# Side-chain substitutions in a nanobody designed against a HEPN domain protein

The target was a HEPN domain-containing protein from the Patescibacteria group, and the sequence used may be one domain of it. The binder was a 122-residue nanobody. All structures and binding effects here were computed, and none was measured.

Target sequence: MNKDEAVMVWINGAKRDKKMAEDSFVMKHYDWSLFFWQLVLEKVLKAVLLLREKEIIWTHNLTLLAKRAEITLTEDEMKELNEISTFNIEARYENIKSEFYLKANKKFASSWVIICNKFYKKFIMEIEK

Starting nanobody: QVQLQESGGGLVQAGGSLRLSCAASGNISGILFMGWYRQAPGKEREFVASIDFLGFTNYADSVKGRFTISRDNAKNTVYLQMNSLKPEDTAVYYCAVIVPFSVVNPDATLYWGQGTQVTVSS

Here is the predicted structure of the unmutated complex.
């Protein structure tokens, strides 16, 4: 598999997770919607790493991935990515899932979806140049 | 290729109860979410209830306390127990499921049933 094909595998995976995030939101599973949004950004960042011939790190830490991909982030953007990174863990682990289920109401999820879309566009632009 | 079959609709007097069922079949690797929507004549389709594969639920405010959603993962079936029915609950009820992308279903995640009529008379 050449580099361009491998990059597209990650991007197609991100697009599938984006569809899942949107469908989850429609069904009012806001906790799962945010989980899938974290995966979207993670996969796009891994695609940027691969495109720039950087070693892929297997982590859910979006700030670490973005920094390794040499993407410029403001302090506020780093704080936002750190929060989004937690959605992967909070949605899946039983001992904290109940708390995240209650925290991730429509208002909370809607505000973070806007921020996730901002990062999606920012990171996709790194691939499209 | 996921097929959804709703059943349990019908005519009931106000204050009565109905139980809807929806069975999913076909090439299914797993179902993440199952839910119910409804559409009254002249209105947009609206959310009623949904349940994730771990059993966490969400309800529209208009049905909270009256409707209970449940699922049987072994049968790929979702149920909607509708109690204390009101004329305002009259609608076609649609089952919806979300499945993960797979080799068998590479293009679609959201599937809809054909609908079952619920009519609540005063």
């Amino acid at each position: 598999m050449n580099k361009d094909e491998a990059v597209m595998v990650w991007i197609n995976g991100a697009k599938r997770d984006k569809k899942m995030a949107e469908d989850s939101f429609v069904m009012k599973h806001y906790d799962w919607s945010l989980f899938f949004w974290q995966l979207v950004l993670e996969k796009v960042l891994k695609a940027v790493l691969l495109l720039r011939e950087k070693e892929i790190i297997w982590t859910h830490n979006l700030t670490l991935l973005a920094k390794r991909a040499e993407i410029t982030l403001t302090e506020d953007e780093m704080k936002e990515l750190n929060e989004i990174s937690t959605f992967n863990i909070e949605a899946r682990y039983e001992n904290i899932k109940s708390e995240f289920y209650l925290k991730a109401n429509k208002k909370f999820a809607s505000s973070w979806v806007i921020i996730c879309n901002k990062f999606y566009k920012k990171f996709i632009m790194e691939i499209e140049k | 290729q996921v097929q959804l079959q709703e059943s349990g609709g019908g005519l009931v007097q106000a204050g009565g109860s109905l139980r809807l069922s929806c069975a999913a079949s076909g090439n299914i690797s797993g179902i993440l979410f199952m839910g119910w929507y409804r559409q009254a004549p002249g209105k947009e389709r609206e959310f009623v209830a949904s349940i994730d594969f771990l059993g966490f639920t969400n309800y529209a405010d208009s049905v909270k306390g009256r409707f209970t959603i449940s699922r049987d993962n072994a049968k790929n079936t979702v149920y909607l127990q509708m109690n204390s029915l009101k004329p305002e609950d009259t609608a076609v009820y649609y089952c919806a499921v979300i499945v993960p992308f797979s080799v068998v279903n590479p293009d679609a995640t959201l599937y809809w049933g054909q609908g079952t009529q619920v009519t609540v008379s005063s």

Residues are numbered sequentially along each chain, without an antibody numbering scheme.

The starting design sat on a mostly helical surface. Its CDR3 lay along the target's Arg16, Lys19, Met20 and Asp23. CDR1, CDR2 and the framework residues Tyr37 and Phe47 gathered around the target's Val26 and Met27, the following loop at Lys28 and His29, and Trp32. CDR2 also reached the target's Lys97, Ser98 and Tyr101. A script chose the substitutions, and each variant was built on and compared with the working design, meaning the best one so far.

1. Per the model, S50E probably impaired recognition of the target severely. The nanobody's Ser50, in CDR2, had packed against the target's Met27 and His29, hydrogen bonding to the backbone of the first and also to the second. The glutamate variant had no reliable pose. A serine hydroxyl can donate a hydrogen bond at close quarters, whereas glutamate is longer, charged and normally only an acceptor, so it may have fitted poorly.

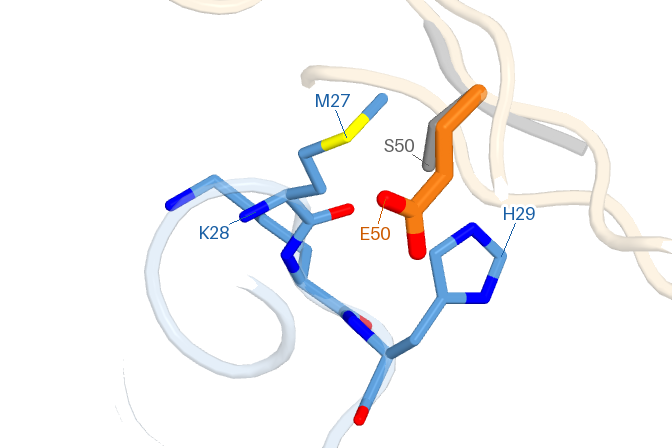
S50E laid onto the earlier pose near the target's Met27, Lys28 and His29, with the old side chain gray, the new one orange and target residues blue. Here and below, any dashes link polar atoms that lie close in one sampled model; only those that persist from model to model count as bonds in the text.

2. The variant pairing F53G with A96S was predicted to bind less tightly than the working design. Phe53 in CDR2 had rested against the target's Trp32, while Ala96 in CDR3 only grazed the target's Met27. The model could not place the variant with confidence. Losing an aromatic contact or putting a hydroxyl beside methionine could each have been costly, and the two effects could not be separated.

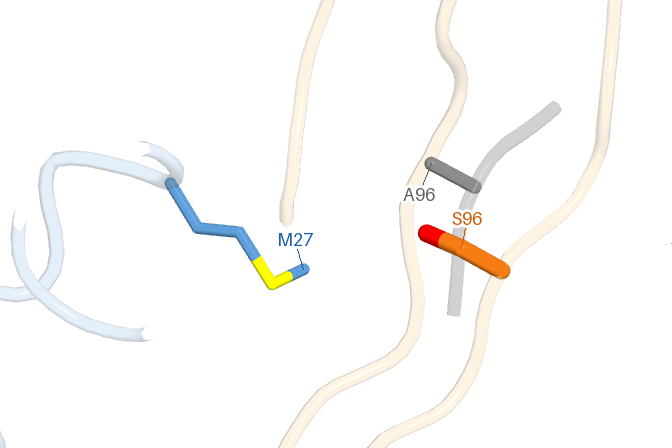
A96S beside the target's Met27.

3. The computed binding call for P106E was a loss. Pro106 in CDR3 had only brushed the target's Arg16, and although glutamate can pair with arginine, no dependable pose emerged. So faint a contact explains little. Proline restricts the backbone, and it may have helped hold the loop in shape.

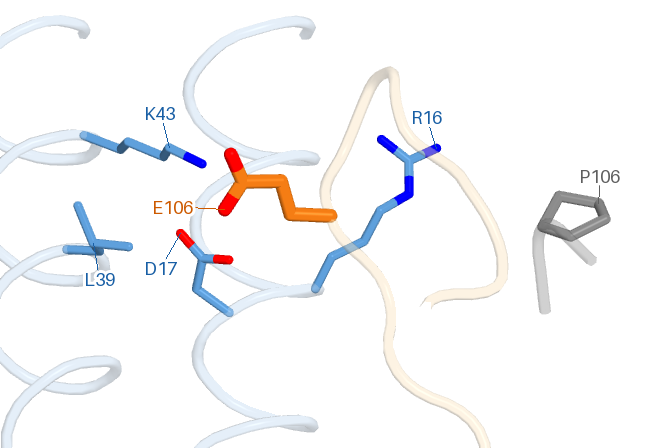
P106E laid onto the earlier pose, with the target's Arg16, Asp17, Leu39 and Lys43.

4. In the model, I98V with F101W probably enhanced recognition greatly. Both positions lie in CDR3. Ile98 had packed against the target's Met20, Asp23 and Met27, and the shorter valine kept Asp23 and Met27. Phe101 had spanned the target's Arg16, Lys19 and Met20, while tryptophan settled on Arg16 alone, a natural partner for a broad aromatic ring. Elsewhere, the nanobody's Asp52 gained packing on the target's His29, and its Ala96 on Met27. The pair may have let the nanobody seat better, though neither substitution can be credited alone. This variant became the working design.

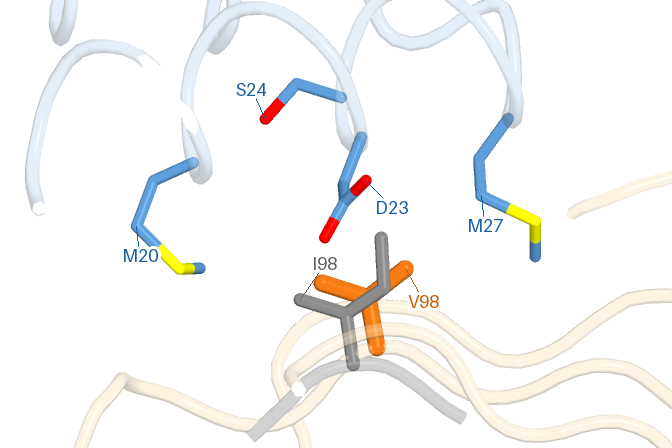
I98V among the target's Met20, Asp23, Ser24 and Met27.

5. Together, G35L and F53W were expected to bind far less tightly than the working design. Gly35 in CDR1 had just reached the target's Met27, and the nanobody's Phe53 had packed on the target's Trp32. Both replacements added bulk, and the resulting pose was too uncertain to read. Leucine may have filled space that Met27 needed, but the larger ring at position 53 could also have contributed.

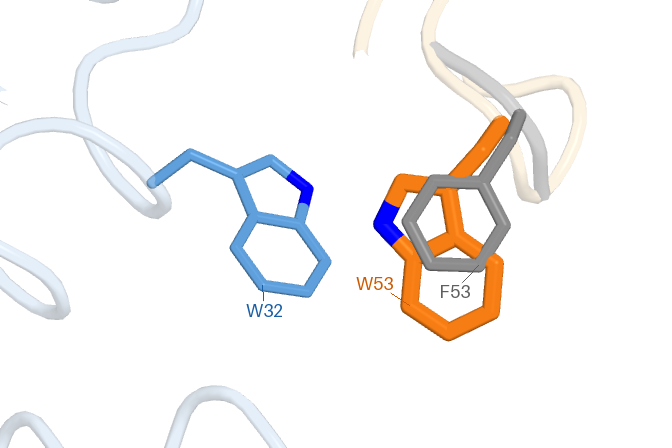
F53W laid onto the earlier pose beside the target's Trp32.

6. For F33Y with T109I, the predicted call was a large loss. Phe33 in CDR1 had been surrounded by the target's Ser24, Met27, His29 and Trp32. Thr109 in CDR3 had packed on the target's Met20 and hydrogen bonded to Asp23. No reliable pose was found. Tyrosine added a hydroxyl in a possibly crowded spot, and isoleucine removed one that had a partner, so either could have hurt.

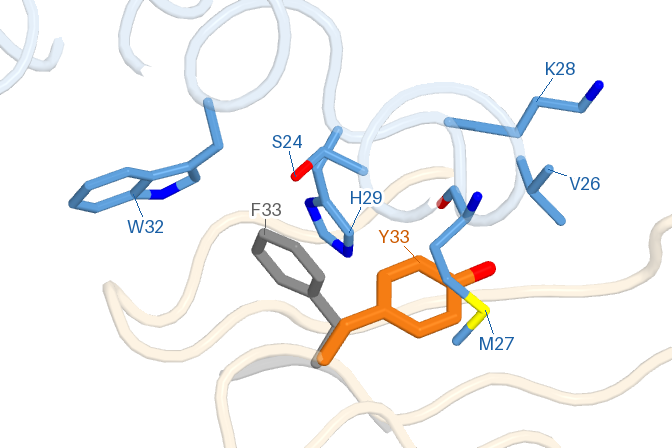
F33Y laid onto the earlier pose, with the target's Ser24, Val26, Met27, Lys28, His29 and Trp32.

7. According to the model, F53V with T109E probably impaired recognition. Valine at the nanobody's position 53 scarcely reached the target's Trp32, where phenylalanine had packed. Glutamate at 109 lost threonine's hold on the target's Met20 and Asp23 and only skimmed Lys19 and Asp23, plausibly because two carboxylates make poor neighbors. The nanobody's Leu32 picked up the target's Trp32, and its Val98 and Pro100 picked up Met20, but these gains apparently did not compensate.

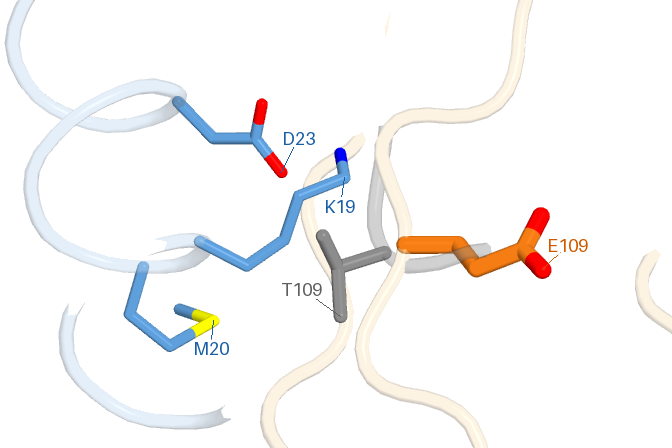
T109E near the target's Lys19, Met20 and Asp23.

8. Taken alone, W101R was predicted to bind less tightly than the working design. The new CDR3 arginine still packed against the target's Arg16, as tryptophan had, but it brought two positive charges together. The nanobody's Val98 also gained contact with the target's Met20. Trading an aromatic ring for a like charge may explain the setback.

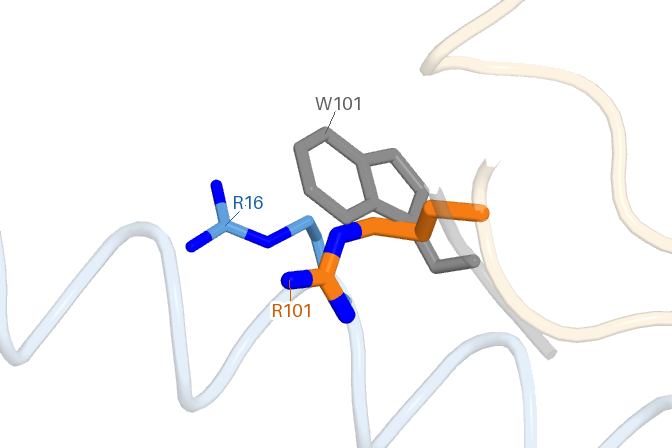
W101R beside the target's Arg16.

9. The modelled call for G35I with I51L was a steep loss. The nanobody's Gly35 had lain at the edge of the target's Met27, and Ile51 in CDR2 had made a backbone hydrogen bond to the target's His29. The variant could not be placed reliably. Leucine retains the backbone groups needed for that bond, so suspicion fell more on the bulk at position 35, although neither change was tested separately.

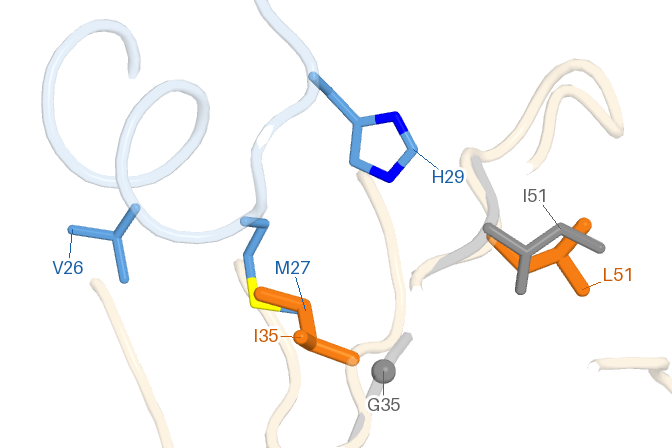
G35I and I51L laid onto the earlier pose, with the target's Val26, Met27 and His29.

10. Per the model, G35V with L54F probably damaged recognition badly. The nanobody's Gly35 had made only glancing contact with the target's Met27, as had Leu54 in CDR2 with the target's Trp32 and Lys97. The pose was again uncertain. Leucine, isoleucine and valine at 35 had now each accompanied a large predicted loss, suggesting little room there, though always alongside a second substitution.

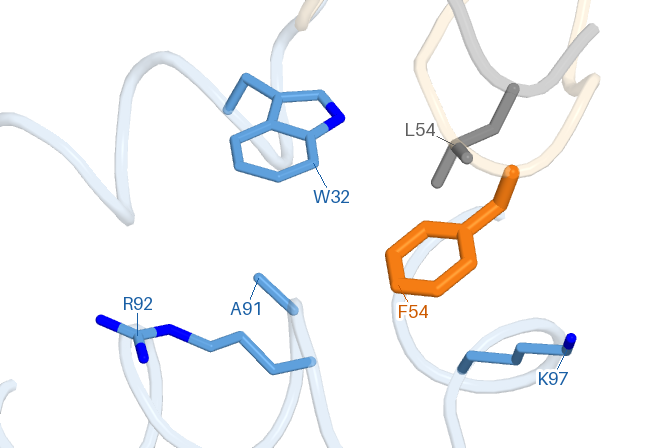
L54F near the target's Trp32, Ala91, Arg92 and Lys97.

11. On its own, L54H was expected to bind about as tightly as the working design. Histidine packed against the target's Lys97, which leucine had only grazed, and the nanobody's Leu32 gained contact with the target's Trp32. The added packing brought no clear predicted benefit. This peripheral position seemed able to accept a polar ring, but the substitution was not carried forward.

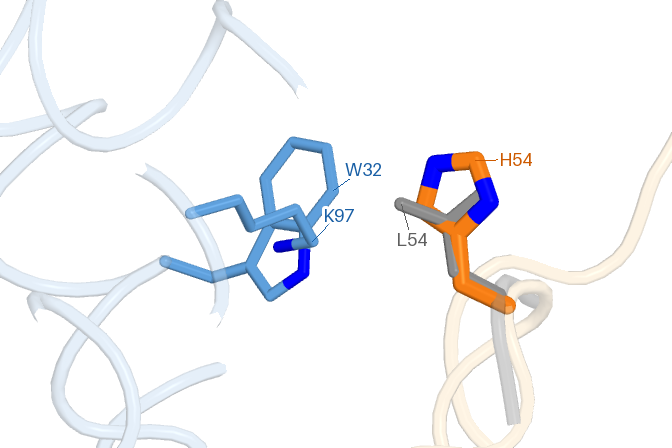
L54H beside the target's Trp32 and Lys97.

12. The computed call for N58V with W101R was essentially no change. Asn58 in CDR2 had packed on the target's Lys28 and hydrogen bonded to its backbone, and valine kept only the packing. The nanobody's Arg101 again lay against the like-charged Arg16 of the target. The nanobody's Val98 gained the target's Met20, its Ser50 stopped packing on His29, and its Asp52 was no longer close to the target's negatively charged Asp31. Since W101R alone had fared worse, valine may have offset it, perhaps by easing that repulsion. The pair was not kept.

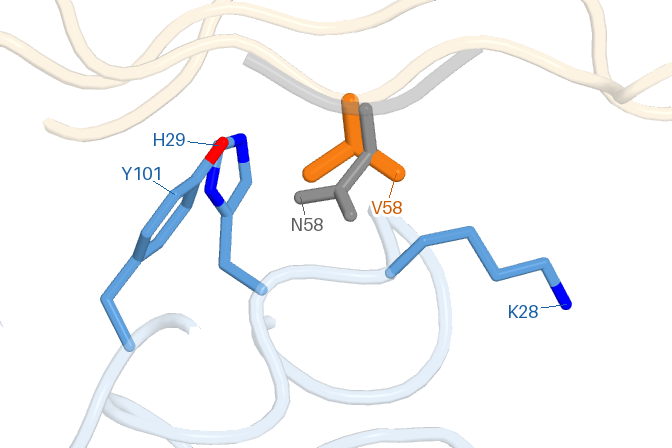
N58V near the target's Lys28, His29 and Tyr101.

13. In the model, T109V probably impaired recognition severely. Valine is nearly the same shape as threonine, with a methyl group in place of the hydroxyl. It could in principle have packed on the target's Met20, but could not keep the side-chain hydrogen bond to Asp23, and no trustworthy pose remained. This single substitution pointed to the hydroxyl as the important feature, consistent with the results for variants carrying isoleucine or glutamate there.

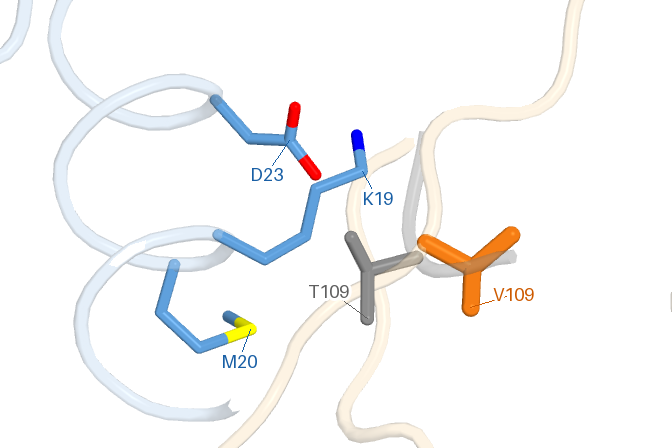
T109V laid onto the earlier pose, with the target's Lys19, Met20 and Asp23.

14. Taken alone, F33V was predicted to bind more tightly than the working design. The smaller CDR1 side chain kept the target's Met27 and His29 but gave up Ser24 and Trp32. Its neighbors moved in: the nanobody's Leu32 packed on the target's Trp32, Tyr37 on Met27 and Val98 on Met20, although its Ser50 stopped packing on His29. The phenyl ring may have been too large to let the surrounding surfaces meet. F33V joined I98V and F101W in the working design.

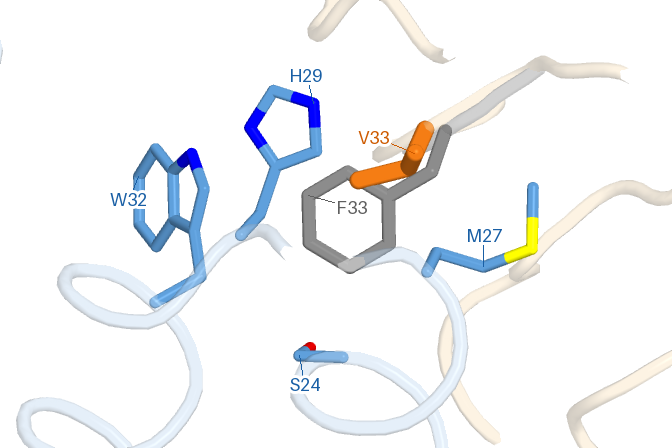
F33V among the target's Ser24, Met27, His29 and Trp32.

15. The predicted binding call for D52F was a large loss. Asp52 in CDR2 had packed against the target's His29 and Trp32, hydrogen bonded to Trp32 and formed a salt bridge with Lys97. Phenylalanine could supply neither polar interaction, and the model found no convincing pose. Those interactions seem to have outweighed the drawback of sitting near the target's Asp31.

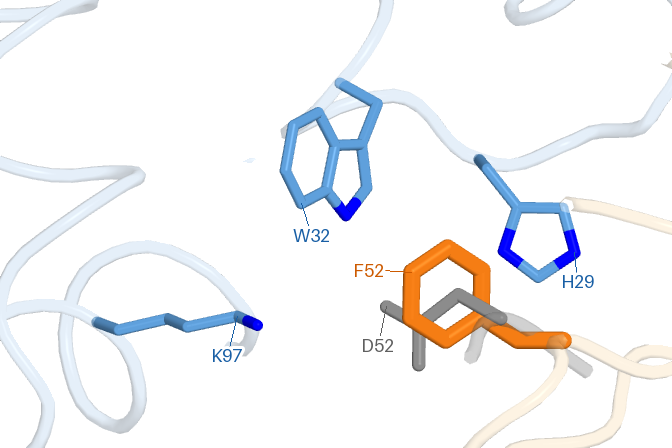
D52F with the target's His29, Trp32 and Lys97.

16. Per the model, N58V with W101R, now on the design containing Val33, probably left recognition about intact. The nanobody's Val58 lost asparagine's backbone hydrogen bond to the target's Lys28 but packed on both Lys28 and His29. Its Arg101 made no lasting contact, giving up tryptophan's packing on the target's Arg16, while its Leu32 gained Met20. New packing may have balanced what was lost, and the working design stayed as it was.

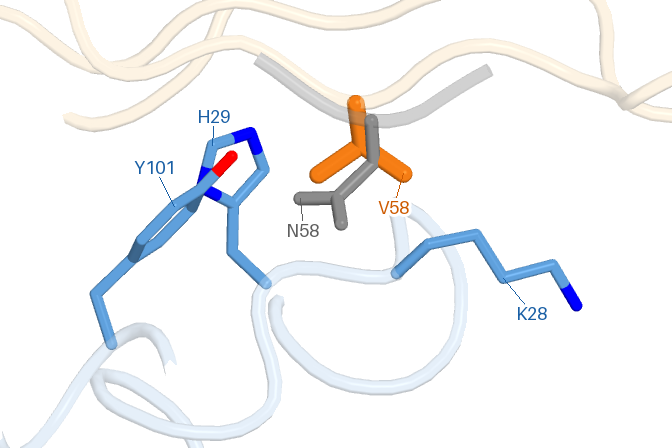
N58V alongside the target's Lys28, His29 and Tyr101.

17. The variant combining D52Q and F56W was expected to bind far less tightly than the working design. Glutamine at the nanobody's position 52 retained only packing on the target's His29, losing the Trp32 contacts and the Lys97 salt bridge. Tryptophan at 56, also in CDR2, kept phenylalanine's contacts with the target's Ser98 and Tyr101 but not Lys97. The nanobody's Leu54 also came off Lys97, and its Tyr37 off the target's Met27. Losing the grip on Lys97 was a plausible cause, in line with D52F, though the blame could not be divided.

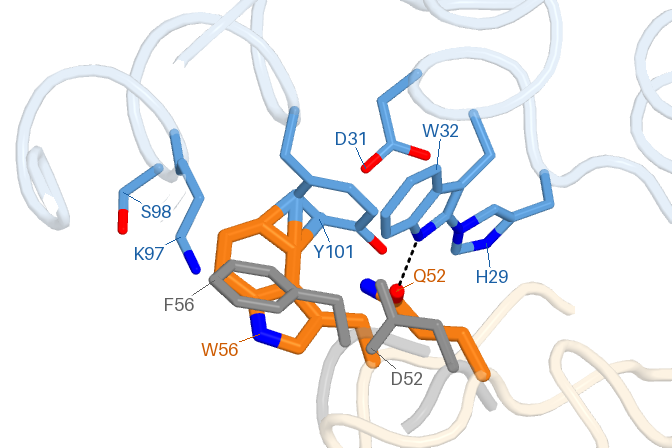
D52Q and F56W with the target's His29, Asp31, Trp32, Lys97, Ser98 and Tyr101.

18. For S50D, the computed call was a heavy loss. The nanobody's Ser50 had still been hydrogen bonding to the target's His29 and Met27 backbone, as well as packing on Met27. Aspartate, like glutamate before it, gave no reliable pose. Since the shorter acid also fared badly, the trouble may have been burying a charge or losing the hydrogen bond donor, rather than length alone.

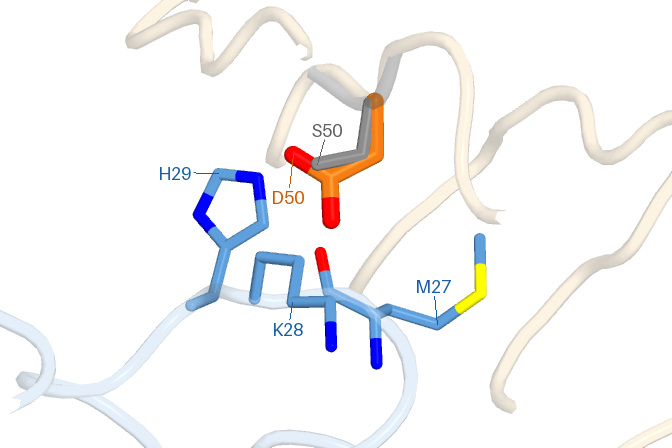
S50D laid onto the earlier pose, with the target's Met27, Lys28 and His29.

The best design overall was variant 14, carrying F33V, I98V and F101W. It was predicted to bind far better than the starting design, and its interface was modelled with confidence.

Final nanobody: QVQLQESGGGLVQAGGSLRLSCAASGNISGILVMGWYRQAPGKEREFVASIDFLGFTNYADSVKGRFTISRDNAKNTVYLQMNSLKPEDTAVYYCAVVVPWSVVNPDATLYWGQGTQVTVSS

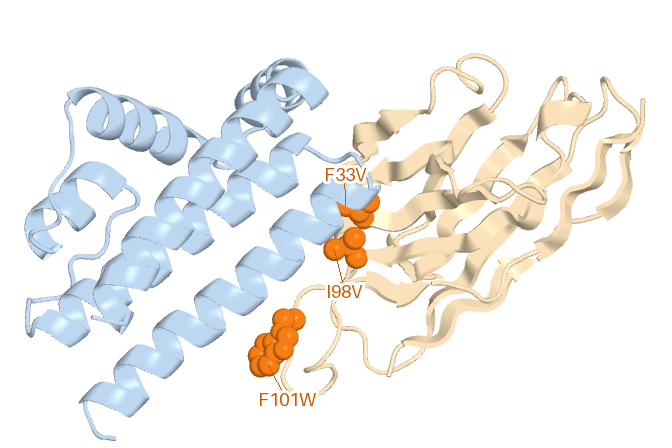
The whole final complex, with the target pale blue, the nanobody pale orange and the side chains that differ from the start as orange spheres.

For this target, the predictions favored compact side chains around its Met27 and His29. On the nanobody, that meant valine at 33, alanine at 96, valine at 98 and probably glycine at 35. Tyr37 and Leu110 added packing on the target's Val26 and Met27, though neither was varied.

The predictions also favored keeping the nanobody's polar anchors: Ser50 for the target's Met27 backbone and His29, Asp52 for its Trp32 and Lys97, and Thr109 for its Asp23. Aromatic rings appeared to suit the rim, with the nanobody's Phe53 on the target's Trp32, Phe56 against its Lys97, Ser98 and Tyr101, and Trp101 on its Arg16, although the evidence came mostly from paired substitutions. Nanobody positions 54 and 58 appeared more forgiving.

The changes to avoid in the nanobody, on these predictions, were an acid at 50, losing the carboxylate at 52 or the hydroxyl at 109, added bulk at 35, glutamate in place of Pro106, and arginine at 101 without a compensating change.